# A minibinder against a Mycoplasmatota effector binding domain protein

The surface this binder covers runs from strands bearing methionine and isoleucine, across a hydrophobic loop, to a pair of tryptophans beside a helix with charged side chains. It belongs to a bacterial transcription activator effector binding domain-containing protein from Mycoplasmatota. All structures and binding effects here are computed, and none is measured.

Target sequence: MAITLVQLEPRTLACVSDRDETLAFQKLETFLSEAGITPEHRYQNEMVMKKNGVRLALYIKYACVPSGMAKTKEIKVIDLPGGPAMSYRVSEAGYVALMDGDGRGALEEFMKENNLWWDLRQMIALAEPKDENGAVVYDILFPVKRK

Starting binder, 94 residues: DFFEEQIKKARKLLEEKKFEKALFKAVFVLFKLYKIIKFGGNVDPKKYKKVLDELKEIAEEVNKRKKEQGEPVDDAFKDIMKAIEKLEKLLKEQ

Computed backbone of the complex, before any changes:
């Protein structure tokens, strides 16, 4: 896994969550369509808990929106300050493992080698779905800071 | 309970004197808490306040043991305490 450091600009994200991933996507896309927004980036995340062999997930969908967008009942708006982030690509299996809390050893090693820590002003990792030769992959952005 | 298991893992790492790994585990729990408090709908504030208190204790114990070894105050400790305070405020606003 090839991890690099990138510099993120400040971003405003429209966000929606749902236990039904299709519904989360539809709610966000309806909002964007009604607002006339074509986002430069769409991201996702999951809050996953496993209990007694059962995987429970809350699906979170994000889209870049103009600064100052007003929230609605369904759509939250968050402002991210930007700054350095770890950037890397994972397979679909790698994305699932990451959401389950696995496969973090390489991230921790990279952070140790590069004297980095989590940027806890931004407690959100962002995953952008991409197509790579017909397969779904995810570009991950994990905000960090210099120790 | 998922959070109880994660807290136990963090405390075991602390007992083994793996302080940095204990803090990484604590941050992993913080990220999960942020998502559930921010996006999870009707959250039980008493349950998640207890988890935040456990994380505070872990961070304070790491900081205390680093001080006993003559190490300077770690930015990680300050950052974790600020993040916990932020989450406590969000939880009260629910």
């Amino acid at each position: 896994m090839a991890i690099t450091l990138v510099q993120l600009e400040p971003r405003t994200l429209a966000c929606v969550s749902d236990r039904d991933e299709t519904l989360a996507f539809q709610k966000l896309e309806t909002f964007l369509s009604e607002a006339g927004i074509t986002p430069e980036h769409r991201y996702q995340n999951e809050m996953v808990m496993k209990k007694n062999g059962v995987r429970l997930a809350l699906y979170i969908k994000y889209a870049c929106v103009p600064s100052g967008m007003a929230k609605t009942k369904e759509i939250k708006v968050i402002d991210l300050p930007g700054g350095p982030a770890m950037s890397y690509r994972v397979s679909e299996a790698g994305y699932v493992a990451l959401m389950d809390g696995d496969g973090r050893g390489a991230l921790e090693e990279f952070m140790k080698e590069n004297n980095l820590w989590w940027d806890l002003r931004q407690m959100i990792a962002l995953a952008e779905p991409k197509d790579e030769n017909g397969a779904v992959v995810y570009d991950i952005l994990f905000p960090v800071k210099r120790k | 309970d998922f959070f109880e298991e994660q807290i136990k893992k963090a405390r075991k790492l602390l007992e083994e004197k793996k302080f940095e790994k204990a803090l990484f585990k604590a941050v992993f729990v913080l990220f999960k808490l942020y998502k559930i408090i921010k996006f999870g709908g009707n959250v039980d504030p008493k349950k998640y306040k207890k988890v935040l208190d456990e994380l505070k204790e872990i961070a304070e114990e790491v900081n205390k043991r680093k001080k006993e070894q003559g190490e300077p105050v770690d930015d990680a400790f300050k950052d974790i305490m600020k993040a916990i305070e932020k989450l406590e405020k969000l939880l009260k606003e629910q």

The binder makes contact mainly through helices 2 and 4. Each variant is compared with its parent, the best design so far.

## Leu30 to Arg and Ala76 to Arg

Is binding preserved with arginine at binder positions 30 and 76?

Prediction: No, it is greatly reduced. On helix 2, Leu30 only grazes target Met123, while Arg30 hydrogen bonds to the backbone of target Leu120. On helix 4, Arg76 keeps alanine's contact with target Trp117 but sits near the positive Lys147. Binder Ala83 and Leu87 lose target Met123. Disturbed packing and charge repulsion could both contribute.

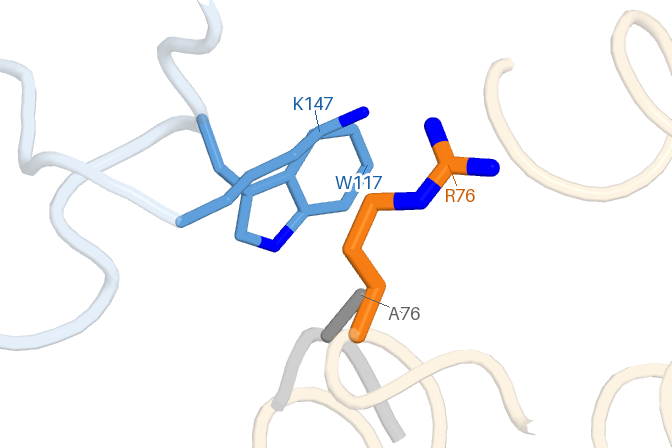
Ala76 to Arg, with the old side chain gray, the new one orange, and target Trp117 and Lys147 blue. Only one of the repeated predictions is pictured each time, with dashes for its possible hydrogen bonds; the text goes by what most predictions agree on, which may be fewer bonds.

## Phe28 to Arg

Would Phe28 to Arg hurt how this binder sticks?

Prediction: No, it likely has no real effect. Phe28, on helix 2, lies against target Gly101 and Arg104. Arginine loses Arg104 but keeps Gly101 and hydrogen bonds to its backbone, perhaps an even trade. Binder Phe2 also loses target Met49.

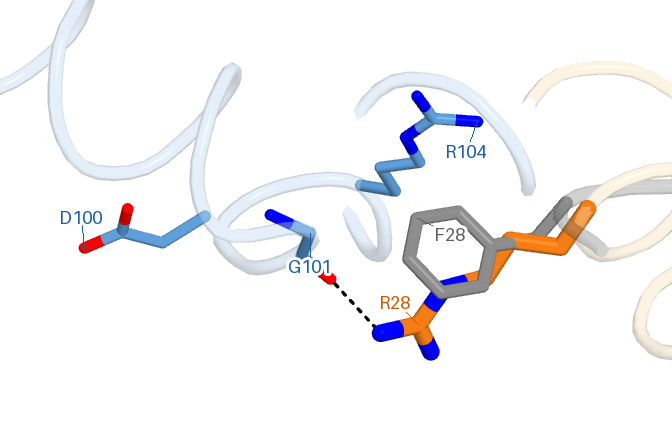
Phe28 to Arg beside target Asp100, Gly101 and Arg104.

## Phe39 to Val

Does Phe39 to Val raise binding?

Prediction: It doesn't; binding is flat. At this helix 2 position, valine retains packing with target Cys15 and Ile60 and the backbone hydrogen bond to Ser17, but gives up packing with Ser17 and Lys76. The full ring appears dispensable.

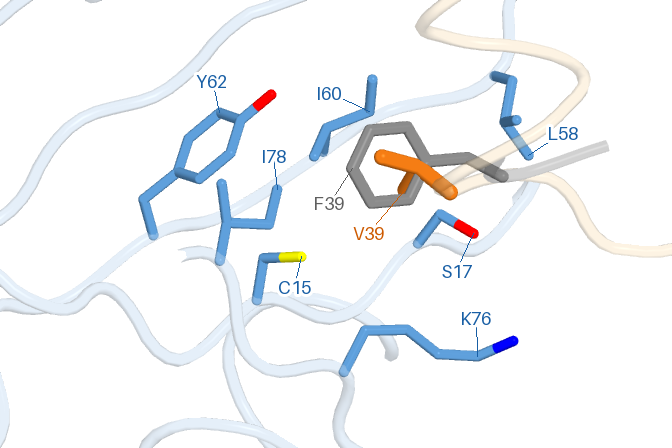
Phe39 to Val among target Cys15, Ser17, Ile60 and Lys76.

## Leu30 to Tyr

Is binding preserved in the Leu30 to Tyr variant?

Prediction: No, it falls sharply. Tyrosine presses against target Leu120 and Met123, where leucine made little contact, yet binder Ala83 and Leu87 again lose Met123. A larger residue here may keep helix 4 from settling against the target loop.

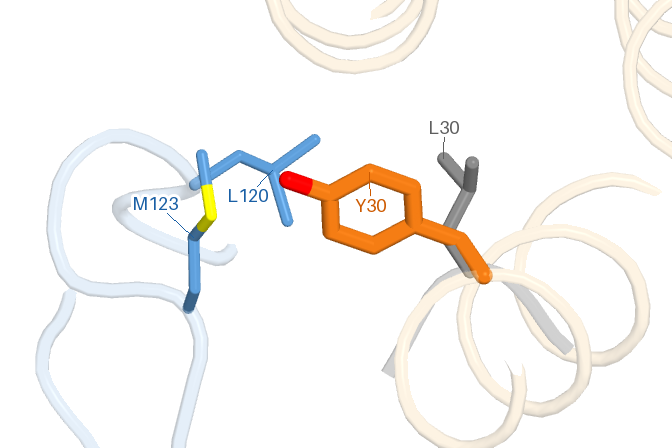
Leu30 to Tyr beside target Leu120 and Met123.

## Phe31 to Ile

Would Phe31 to Ile weaken the binder's hold?

Prediction: Yes, it is expected to hurt. From helix 2, Phe31 reaches target Leu120, Met123 and Phe142, whereas isoleucine keeps only Met123. The shorter, branched side chain probably cannot span this hydrophobic patch.

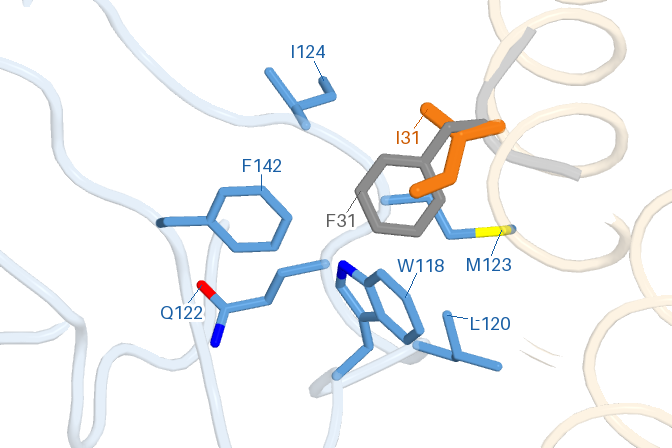
Phe31 to Ile with target Leu120, Met123 and Phe142.

## Leu30 to Lys and Lys38 to Gly

Does combining Leu30 to Lys with Lys38 to Gly raise binding?

Prediction: It doesn't; it lowers it greatly. In the parent, Leu30 brushes target Met123, and Lys38 brushes target Lys76 and Ile78. The variant cannot be placed reliably on the target, so contacts offer no explanation. A charge beside the hydrophobic loop, or a glycine loosening helix 2, might be responsible.

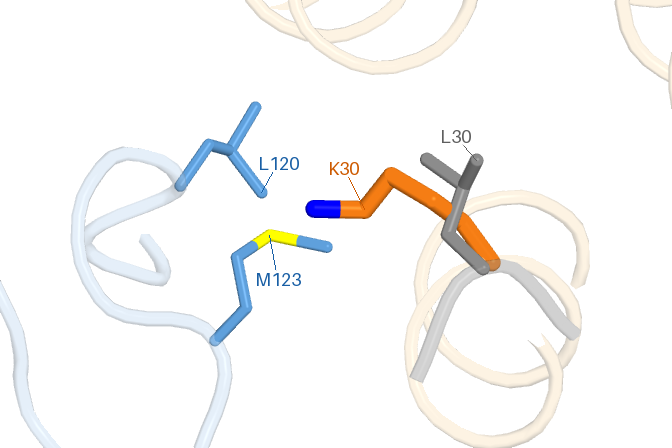
Leu30 to Lys with target Leu120 and Met123.

## Phe39 to Ile and Lys86 to Pro

Does binding survive Phe39 to Ile together with Lys86 to Pro?

Prediction: Yes, it is essentially preserved. Ile39 keeps target Cys15 and Ile60, adds Tyr62 and Ile78, and moves its backbone hydrogen bond from Ser17 to Lys76. Binder Lys86 is marginal to the interface, and proline makes no lasting contact. Proline may distort helix 4, and binder Leu87 loses target Met123, but the pair shows no net cost.

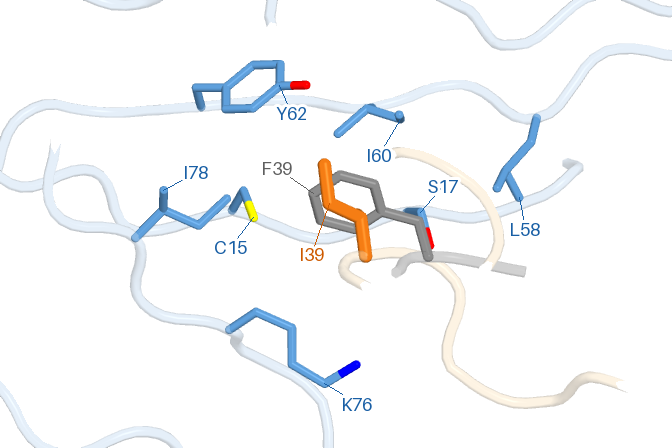
Phe39 to Ile among target Cys15, Ile60, Tyr62, Lys76 and Ile78.

## Phe2 to Tyr and Ala76 to Thr

Would Phe2 to Tyr with Ala76 to Thr hurt binding?

Prediction: No, it should actually help. On helix 1, Tyr2 rests on target Met49 as phenylalanine does. Thr76 keeps target Trp117 and adds Lys147, while binder Phe31 gains target Trp118. A small, neutral side chain may suit the spot near that lysine, but neither change is tested alone. Both are carried forward in the new parent.

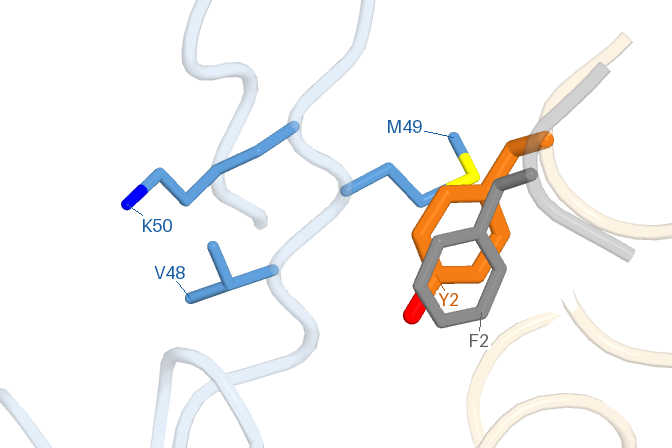
Phe2 to Tyr beside target Val48, Met49 and Lys50.

## Lys35 to Leu

Does Lys35 to Leu strengthen binding?

Prediction: It doesn't; binding stays level. Lys35, on helix 2, lies across target Met47 and Ile60 and hydrogen bonds to the Glu46 backbone. Leucine loses that bond, keeps the packing and adds target Asn45. Contacts also shift elsewhere, but lysine's hydrocarbon portion may be what matters here.

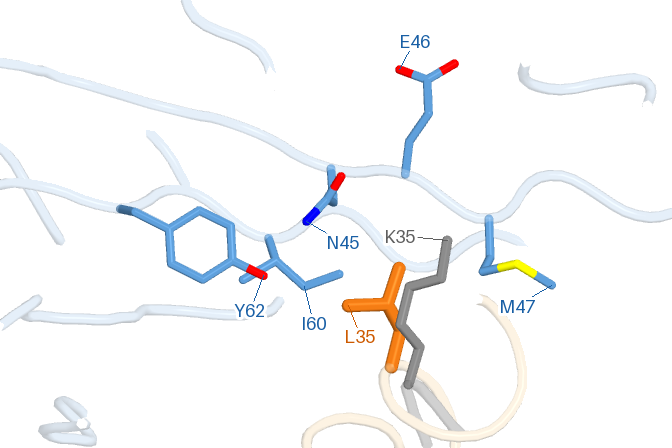
Lys35 to Leu with target Asn45, Glu46, Met47 and Ile60.

## Phe24 to Tyr and Ile80 to Tyr

Is binding preserved when binder Phe24 and Ile80 both become tyrosine?

Prediction: Yes, it is essentially unchanged. On helix 2, Tyr24 meets the same target residues as phenylalanine: Glu108, Met111, Trp117 and Trp118. On helix 4, Tyr80 firms up a faint contact with target Leu120, while binder Val27 loses target Trp117. These small differences may cancel.

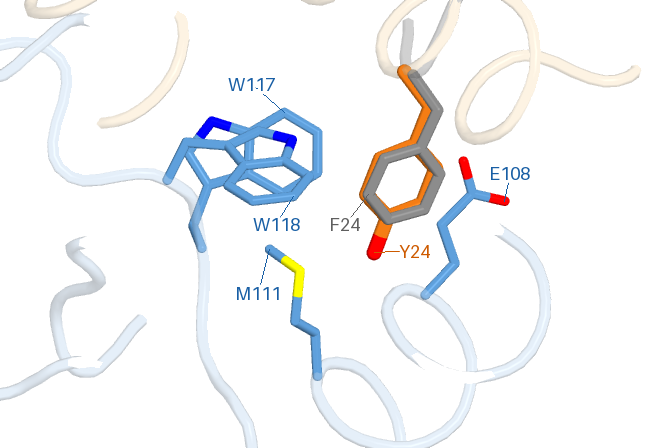
Phe24 to Tyr among target Glu108, Met111, Trp117 and Trp118.

## Ile80 to Leu

Would Ile80 to Leu loosen the binder's grip?

Prediction: No, little effect is expected. Isoleucine only skims target Trp117 and Leu120, and leucine skims Leu120 alone. Exchanging similar side chains at so light a contact probably alters little.

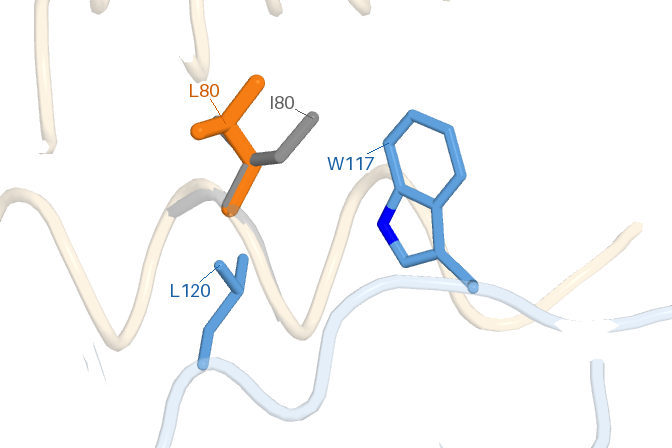
Ile80 to Leu near target Trp117 and Leu120.

## Lys35 to Gln

Does Lys35 to Gln raise binding?

Prediction: It doesn't; it lowers it. Glutamine keeps target Met47 and Ile60, adds Ile124, and exchanges the Glu46 backbone bond for hydrogen bonds to Asn45 and Tyr62. Binder Tyr2 gains contacts, but Phe24 loses target Trp117 and Phe39 loses packing with target Ser17. The contacts do not clearly explain the decline. Since leucine is tolerated, burying an amide here may cost more than its bonds repay.

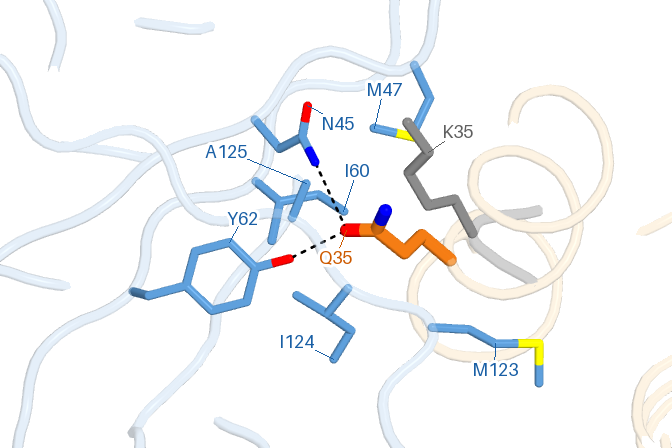
Lys35 to Gln among target Asn45, Met47, Ile60, Tyr62 and Ile124.

## Phe3 to Leu

Is binding retained in the Phe3 to Leu variant?

Prediction: Yes, it is about the same. In both parent and variant, this helix 1 residue scarcely reaches target Met49, so the ring seems to contribute little.

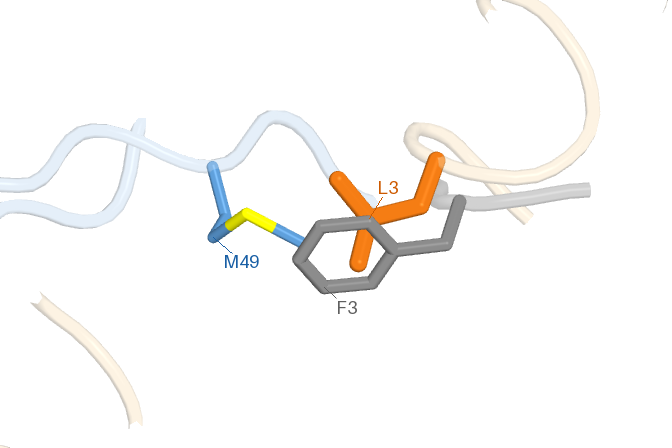
Phe3 to Leu near target Met49.

## Glu20 to Trp

Would Glu20 to Trp hurt attachment to the target?

Prediction: No, it likely makes no real difference. This helix 2 change trades a salt bridge with target Lys147 for packing against Glu108, Met111, Lys112 and Trp117. Binder Phe24 meanwhile loses target Met111 and Trp117, suggesting that tryptophan partly takes over surface already covered.

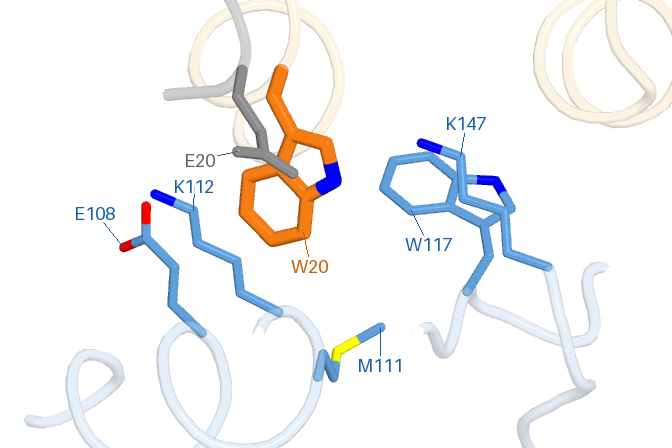
Glu20 to Trp with target Glu108, Met111, Lys112, Trp117 and Lys147.

## Phe24 to Gln

Does Phe24 to Gln increase binding?

Prediction: It does. Glutamine gives up target Met111 but stays against Glu108, Trp117 and Trp118, and adds a hydrogen bond to Trp118. Neither phenylalanine nor tyrosine makes that bond, so it plausibly explains the gain. Binder Lys25 also no longer sits near the like charge of target Arg104, although that happens in variants with no benefit too. The change is kept.

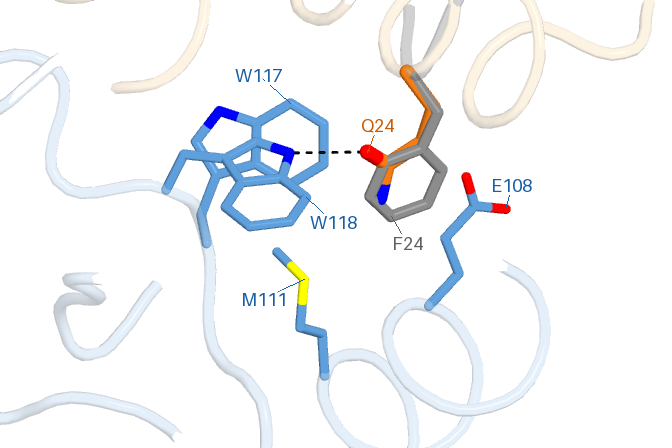
Phe24 to Gln among target Glu108, Met111, Trp117 and Trp118.

## What this target wants

The best design carries Phe2 to Tyr, Phe24 to Gln and Ala76 to Thr. It is predicted to bind better than the starting binder, with a confidently modelled interface.

Final sequence: DYFEEQIKKARKLLEEKKFEKALQKAVFVLFKLYKIIKFGGNVDPKKYKKVLDELKEIAEEVNKRKKEQGEPVDDTFKDIMKAIEKLEKLLKEQ

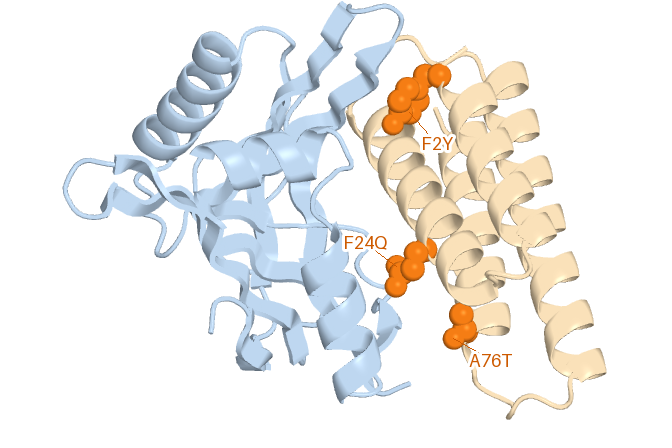
The final complex, with the target pale blue, the binder pale orange and the changed side chains as orange spheres.

Binder helix 2 carries most of the interface. There the predictions favor glutamine at 24 to hydrogen bond with target Trp118, phenylalanine at 31 to span the hydrophobic loop, and lysine or leucine at 35 over target Met47 and Ile60. Position 39 accepts hydrophobic side chains of several sizes. Binder Tyr2 and Thr76 are favored as a pair, while on helix 4 Asp79 forms a salt bridge with target Lys145, and Ala83 and Leu87 cover target Met123.

The predictions argue against isoleucine at 31, glutamine at 35 and, above all, replacing binder Leu30 with something bulky or positively charged, though only tyrosine is tested there alone. Extra contacts appear to offer little when they displace packing the binder already has.